Client: Which surface of the target does this antibody Fv cover?

Consultant: It covers several strands and neighbouring loops of an Hsp20/alpha crystallin family protein from a Calditrichota bacterium, where hydrophobic patches lie among charged side chains. Every structure and binding outcome here is computed rather than measured.

Client: The target sequence is: MTDPKHHSLKPATSTSLQLISPVRADLLPRPRYYLVPEVEIIATAQEILLIIDMPGVPDEWLDVVLDRDQLTVEGIVRMPAEIAANERHFFAFRRQFRIEESIDRRKVSGSFRDGELRIHLPRQDGAKPVKIRIK

The starting design is: VH: DVQLKQSGPGLVQPSQSLSITCTVSGFLLTTSKIHWVRQSPGKGLEWLGVIRFDGKTKYNAAFISRLTISKDNSKSQVFFKMNSLQANDTGIYYCGRILPLGPNGYWGQGTSVTVSS VL: DIQMTQTTSSLSASLGDRVTISCRASQDDVELLNWYQQKPDGTVKLLIYYTGNLGSGVPSRFSGSGSGTDYSLTISNLEQEDIATYFCQQLYSYPFTFGGGTKLEIK

Predicted structure:
Amino acid sequence: MTDPKHHSLKPATSTSLQLISPVRADLLPRPRYYLVPEVEIIATAQEILLIIDMPGVPDEWLDVVLDRDQLTVEGIVRMPAEIAANERHFFAFRRQFRIEESIDRRKVSGSFRDGELRIHLPRQDGAKPVKIRIK
Amino acid sequence: DVQLKQSGPGLVQPSQSLSITCTVSGFLLTTSKIHWVRQSPGKGLEWLGVIRFDGKTKYNAAFISRLTISKDNSKSQVFFKMNSLQANDTGIYYCGRILPLGPNGYWGQGTSVTVSS
Amino acid sequence: DIQMTQTTSSLSASLGDRVTISCRASQDDVELLNWYQQKPDGTVKLLIYYTGNLGSGVPSRFSGSGSGTDYSLTISNLEQEDIATYFCQQLYSYPFTFGGGTKLEIK
């Protein structure tokens, strides 16, 4: 019923910015602010489709990483001048997903256009060796 | 374990094409970018181009007329092809996973390429 | 294109020394900057990403810092295995250019 928390992104160029302080050590230079991108999840019998909205992220600064069952998406954006004064000049969209055992990880694919990331998570055919994935 | 393993010929005749295959393991090409970099005695390290997870490419303008990067996601292979090689193209060619915010950047072992006169 | 300049092309130091290698960008506030170690056999390893974060498996005697146009890599307590050439790379815009490298030798 209730999602864990609706983390809506407000445009950084408007009157407000929702700041999500990362777990940031003062010694580590990273983007100072992380934003949780809006995500639409469309599930069918054949796949799960993630539609992730990361406005302003250029091709150079988009990364998608699938490590075991953890999918991490991260997109870097330059901080607007009215917010960036005296801070790091970038913020990042970041979202992590735990991929179900029913997903065929070998067939995961994606595309990115105009700040919208689409990730296709096809379901496995039955009888796949699901039990190999976790020791 | 993330690994990028390169293959391809090390000796190339002038005006011929260079083909290198980068085979990746420990991650999927459908969720990663692969960059190509070369090192030459005269110019040091040069970024050549990148192929995105969705297959779109970006090339260094100095090489765009003779460089093609492609991939086969099902075989976990990225293909590098550069045409019309000359002596100044002699060097070591690398494929690599380069991330601006990630600790897991890895490079292939390099392919030494000599363009004989 | 953004130029990356490492003015010191070679550097000689003793075991146990602290060494600092500099890298200057032709553009302000790059911040998206990596450091690499290239061993004599040609093997390349990521040391530092985004100015100061350690790459996977990198010893803590390596550190990075910088802002604006000026960035540096510091190696404390120099060890024999640190004989290599060190490169910076900017990831701000394509083409992702590299510095000319600094070759470190143990004397």

Numbering is sequential along each chain; binder residues carry VH or VL, and all others are the target's. What does VH L99T/P100A with VL Y92S/Y94N do?

Consultant: Predicted binding is much weaker than for the starting design, our template. Originally, VH Leu99 and VH Pro100 rest on Asp63, VL Tyr92 lies against Trp61, Arg78 and Phe90, and VL Tyr94 hydrogen-bonds to Asp59. The variant has no reliable placement. Smaller side chains probably sacrifice packing, but no single substitution can be blamed.

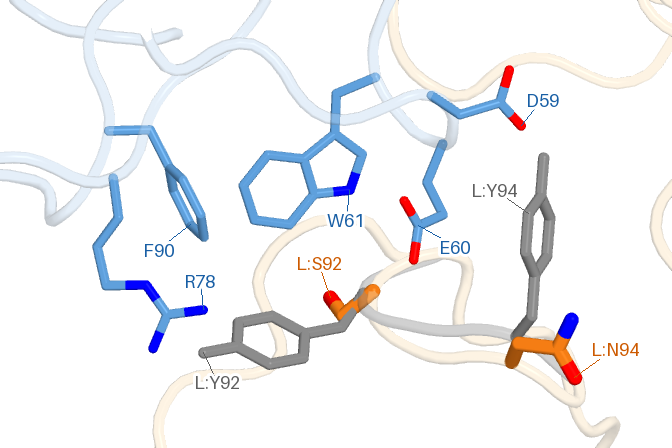
VL Y92S/Y94N is overlaid on the template's pose near Asp59, Trp61 and Phe90, with old side chains gray, new ones orange and target residues blue. In every panel, a dashed line is a polar contact in that particular model; the text follows the consensus of the predictions, so the two can differ.

Client: What about VH L101F alone?

Consultant: It is expected to hurt badly. The leucine, in CDR-H3, fits against Pro31, Glu74 and Ile76. Phenylalanine trades Pro31 for Trp61, and VH Pro100 loses Ile76, suggesting that the ring is too bulky here.

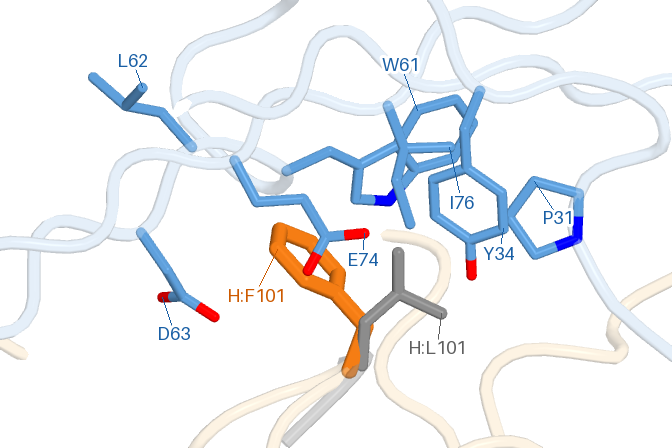
VH L101F is shown with Pro31, Trp61, Glu74 and Ile76.

Client: How does VH T30S/D54I with VL Y49D/S93A fare?

Consultant: It is predicted to be very damaging. Of the replaced residues, only VH Thr30 has substantial contacts, hydrogen-bonding to the Val108 backbone and touching Ser109. The variant's position is too uncertain to reveal the cause.

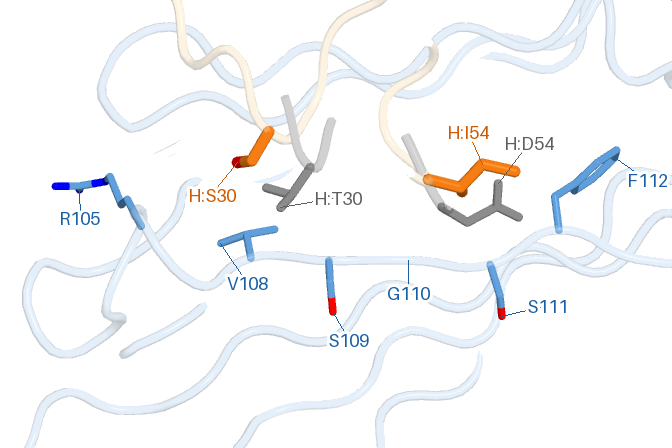
VH T30S/D54I appears beside Val108, Ser109, Gly110 and Phe112.

Client: And VH L101G?

Consultant: This variant is predicted to bind far more weakly, and no dependable complex emerges. Glycine has no side chain to offer Pro31, Glu74 and Ile76, so it probably leaves a gap and loosens the loop.

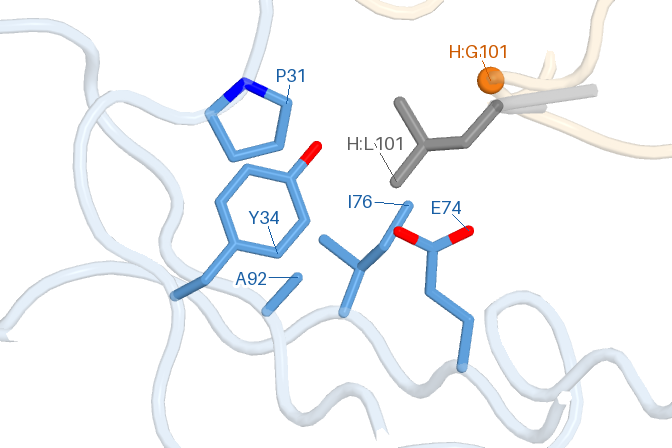
VH L101G is overlaid on the template's pose near Pro31, Glu74 and Ile76.

Client: What happens with VL Y50N?

Consultant: It is predicted to diminish binding sharply. The CDR-L2 tyrosine lies along Pro29, Arg30 and Pro31. The new contacts are uncertain, but aromatic rings stack well on prolines, and a small polar amide is probably a poor replacement.

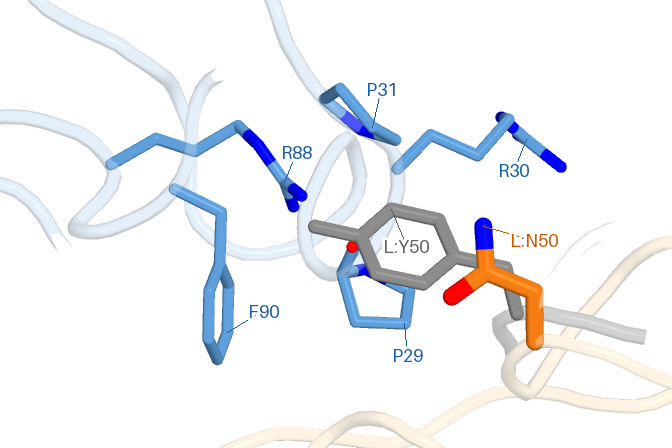
VL Y50N is shown by Pro29, Arg30 and Pro31.

Client: What does the trial of VH D54P/R97F/P100K with VL Y50V show?

Consultant: Predicted binding is far weaker. VL Val50 keeps Arg30 but loses the flanking prolines, and VH Thr30 lets go of Val108 and Ser109. New contacts, including VH Phe97 on Val65 and VH Lys100 on Trp61, apparently cannot compensate, though the individual effects are inseparable.

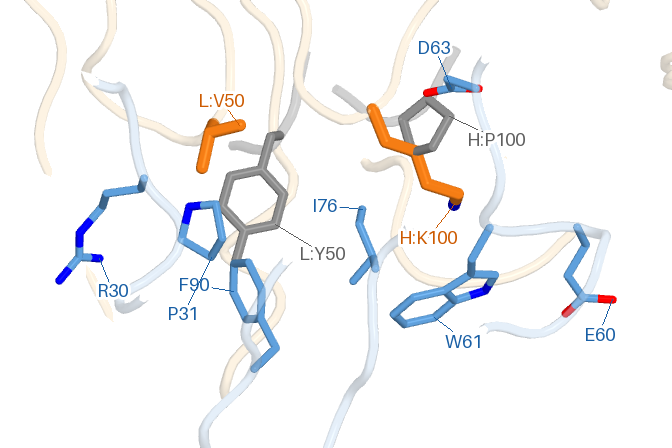
VH P100K and VL Y50V appear with Arg30, Pro31, Trp61 and Asp63.

Client: And VH T30V/S32D with VL D29N/V30I?

Consultant: The set is expected to hurt greatly, and the Fv cannot be placed with confidence. Valine lacks the hydroxyl that VH Thr30 offers the Val108 backbone, and the hydrogen bond from VL Asp29 to His89 may change too. Either explanation is tentative.

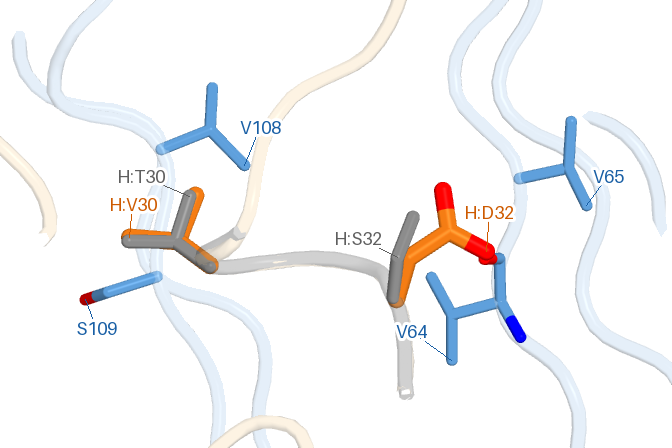
VH T30V/S32D is overlaid on the template's pose beside Val64, Val108 and Ser109.

Client: What comes of VH F53S/R97K with VL Y50F/Y94A?

Consultant: They are predicted to be severely damaging together, leaving the binding geometry unresolved. In the template, VH Phe53 covers a largely hydrophobic patch including Leu62, Phe112 and Leu117, while VL Tyr94 meets Asp59 and Glu60. Losing those rings may matter, but the trial isolates neither.

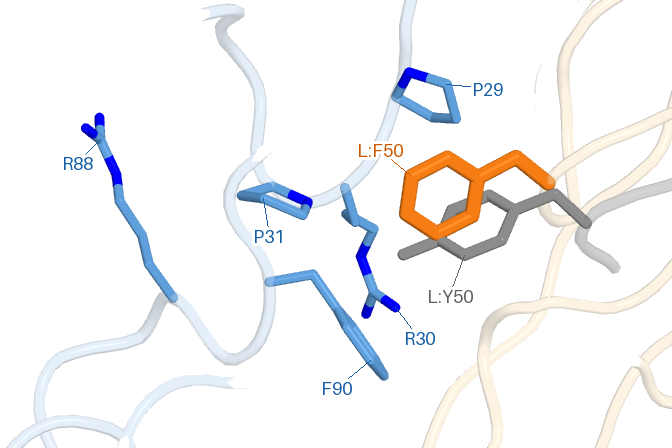
VL Y50F is drawn with Pro29, Arg30 and Pro31.

Client: How about VH T31V?

Consultant: Predicted binding is stronger, and this becomes the template. The CDR-H1 threonine touches Val64, whereas valine also reaches Val108 and Ser109. A methyl in place of the hydroxyl probably suits the target's valines, even though VH Pro100 loses Ile76.

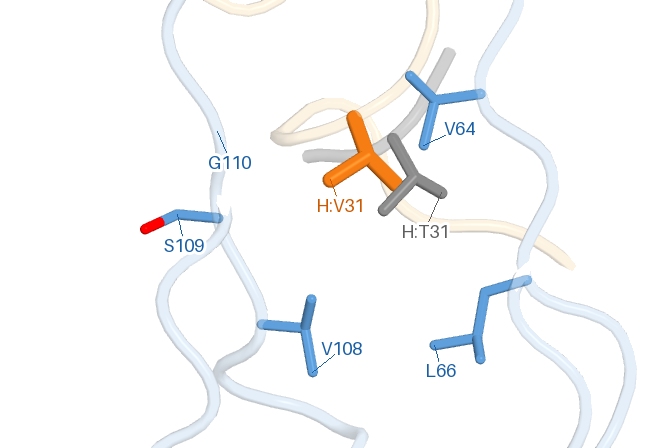
VH T31V is shown among Val64, Val108 and Ser109.

Client: What does VH L101F do on this template?

Consultant: It is predicted to diminish binding. The ring retains Pro31, Glu74 and Ile76, but the backbone hydrogen bond that leucine now makes to Asp63 disappears. Again, leucine's shape seems to fit better.

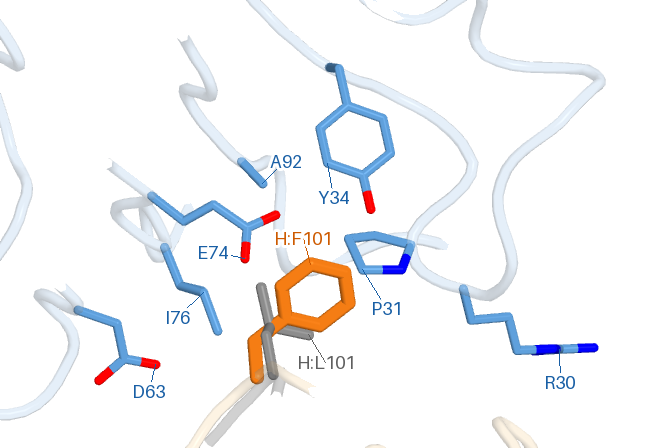
VH L101F appears with Pro31, Asp63, Glu74 and Ile76.

Client: And VH L28M?

Consultant: That is expected to hurt. The CDR-H1 leucine rests on Arg106 and Val108, while methionine meets Leu66, Arg105 and Arg106. VH Thr30 loses its backbone hydrogen bond with Gly110, and VH Val31 loses Val108. The longer side chain may displace the loop, outweighing a new salt bridge from VH Arg97 to Asp67.

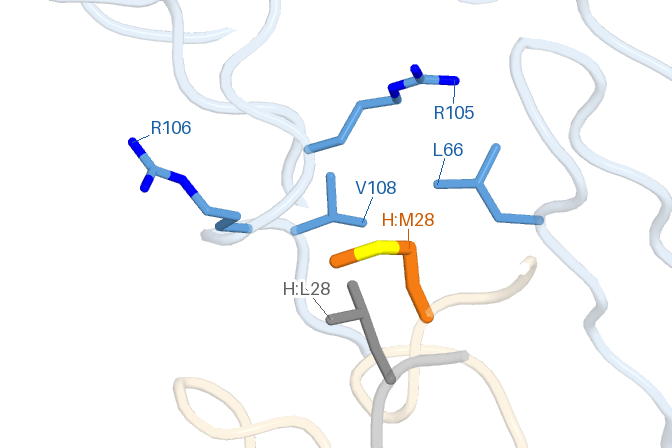
VH L28M is drawn beside Leu66, Arg105, Arg106 and Val108.

Client: What about VL L32I?

Consultant: It is predicted to boost binding and joins the template. Isoleucine keeps this CDR-L1 position against Trp61 and Ile76 and adds Phe90, while VL Asp29 gains a salt bridge with Arg78. Branching nearer the backbone seems to suit this hydrophobic cluster.

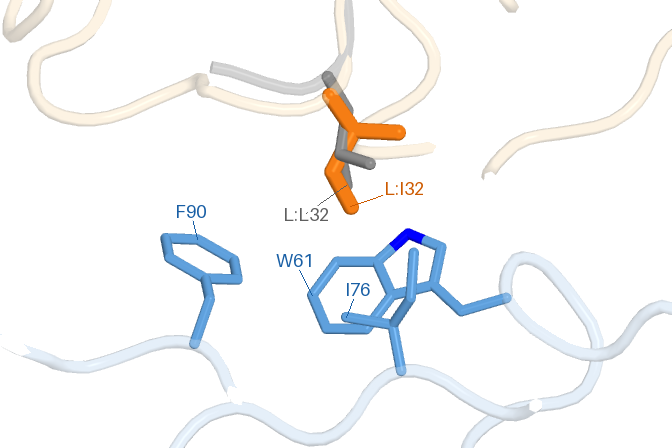
VL L32I is shown with Trp61, Ile76 and Phe90.

Client: How does VH T30N/F53M with VL L91I/F96G compare?

Consultant: Predicted binding is about the same, so the template stays. VH Asn30 hydrogen-bonds to the backbone of Arg106 and Val108, and VH Met53 still covers Leu117. VL Ile91 loses the backbone hydrogen bond to Trp61, and VL Gly96 cannot reach Glu60. Gains and losses may cancel.

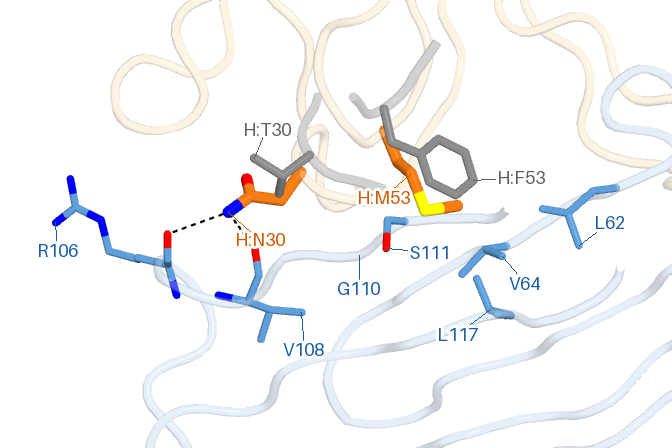
VH T30N/F53M appears near Val64, Arg106, Val108 and Leu117.

Client: And VH V31I/R52K/G102S with VL Y92F?

Consultant: This variant is predicted to bind more tightly and becomes the template. VH Ile31 keeps valine's partners, VH Lys52 preserves the salt bridge to Asp59, and VH Ser102 brushes Asp63, Val65 and Glu74. VL Phe92 holds Trp61 and Phe90 and adds Arg78, while VH Pro100 regains Ile76. Closer packing is a plausible reason, but the credit belongs to the set.

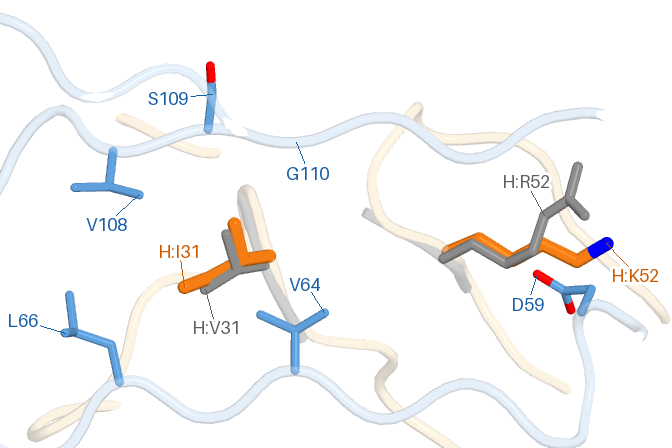
VH V31I/R52K is shown with Asp59, Val64, Val108 and Ser109.

Client: What does VH K52W do?

Consultant: It is predicted to be tolerated, without a gain, and is not kept. Tryptophan gives up the CDR-H2 salt bridge but lies against Asp59, Leu62 and Phe112, so added packing may offset the lost charge pairing.

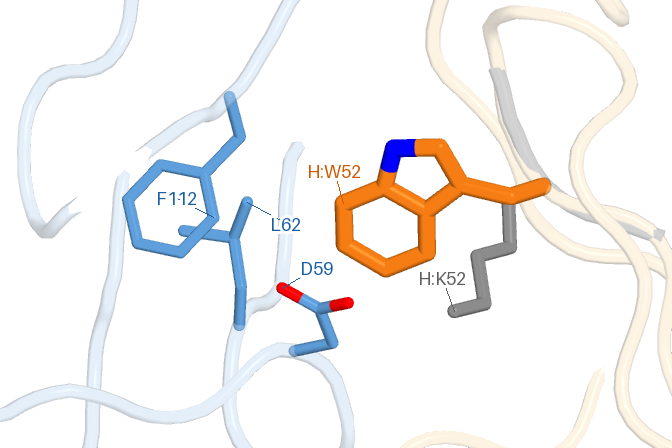
VH K52W is drawn beside Asp59, Leu62 and Phe112.

Client: And its neighbour, VH F53L?

Consultant: Predicted binding is essentially unchanged, and the template stands. Leucine keeps Leu62 and loses Val64, suggesting that a sizeable hydrophobic side chain suffices without a ring.

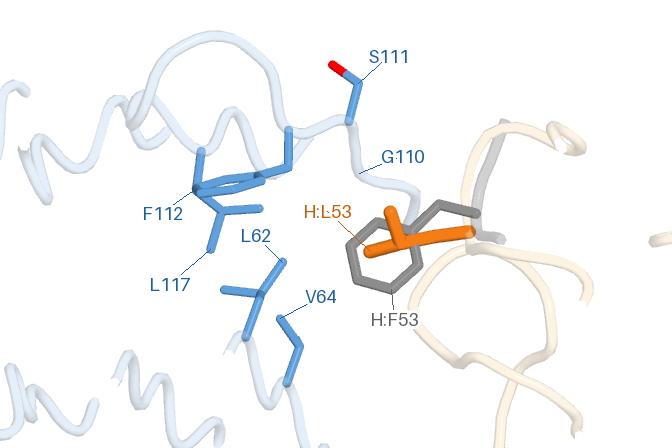
VH F53L appears with Leu62, Val64 and Leu117.

Client: What about VH P100I with VL E31I/I32L/N53L?

Consultant: The combination is expected to be neutral and is not carried forward. VH Ile100 adds a backbone hydrogen bond to Asp63, and VL Leu53 touches Pro29. These may balance the polar contacts with Arg30 lost at VL positions 31 and 53, and the withdrawal of VL Leu32 from Ile76 and Phe90.

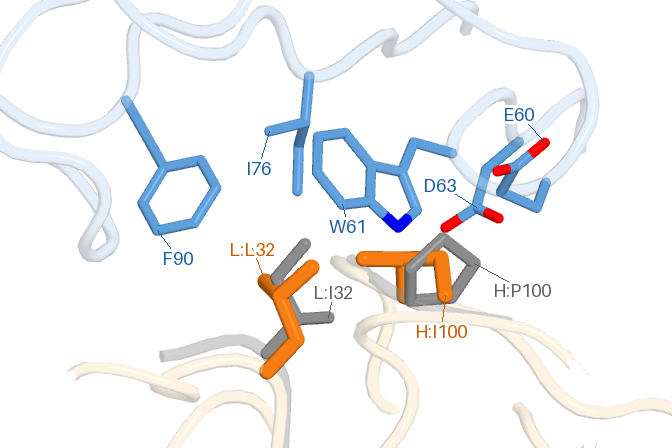
VH P100I and VL I32L are shown with Trp61, Asp63, Ile76 and Phe90.

Client: Which design is best overall?

Consultant: The one carrying VH T31I/R52K/G102S and VL L32I/Y92F. Its predicted binding is much stronger than the starting design's, and its interface is modelled with confidence.

Its sequence is: VH: DVQLKQSGPGLVQPSQSLSITCTVSGFLLTISKIHWVRQSPGKGLEWLGVIKFDGKTKYNAAFISRLTISKDNSKSQVFFKMNSLQANDTGIYYCGRILPLSPNGYWGQGTSVTVSS VL: DIQMTQTTSSLSASLGDRVTISCRASQDDVEILNWYQQKPDGTVKLLIYYTGNLGSGVPSRFSGSGSGTDYSLTISNLEQEDIATYFCQQLFSYPFTFGGGTKLEIK

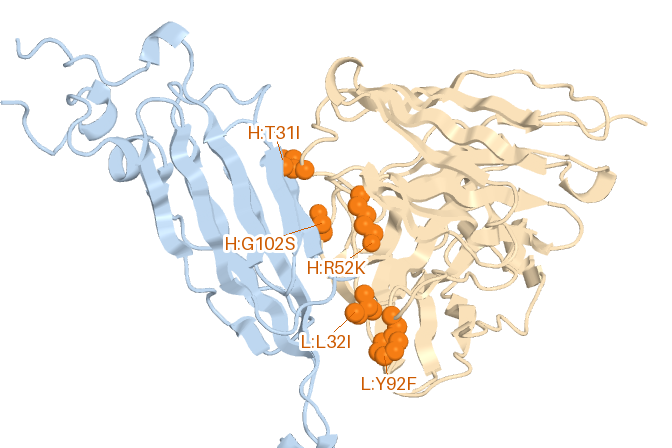
The whole final complex shows the target in pale blue, the binder in pale orange and side chains that differ from the start as orange spheres.

Client: So what does this target want from a binder?

Consultant: The predictions favor closely fitted hydrophobic side chains: valine or isoleucine at VH 31 against Val64 and Val108, and isoleucine at VL 32 against Trp61, Ile76 and Phe90. They also favor keeping VH Leu101 and VL Tyr50 around Pro31. The best designs retain an aromatic ring at VL 92 and hydrogen bonds to the target's backbone from VH Thr30 and VH Lys33, though no trial isolates these.

CDR-H2 appears more forgiving, accepting lysine or tryptophan at VH 52 and phenylalanine or leucine at VH 53. The predictions argue against glycine or phenylalanine at VH 101, asparagine at VL 50, methionine at VH 28, and shrinking several CDR-H3 and CDR-L3 contact residues together.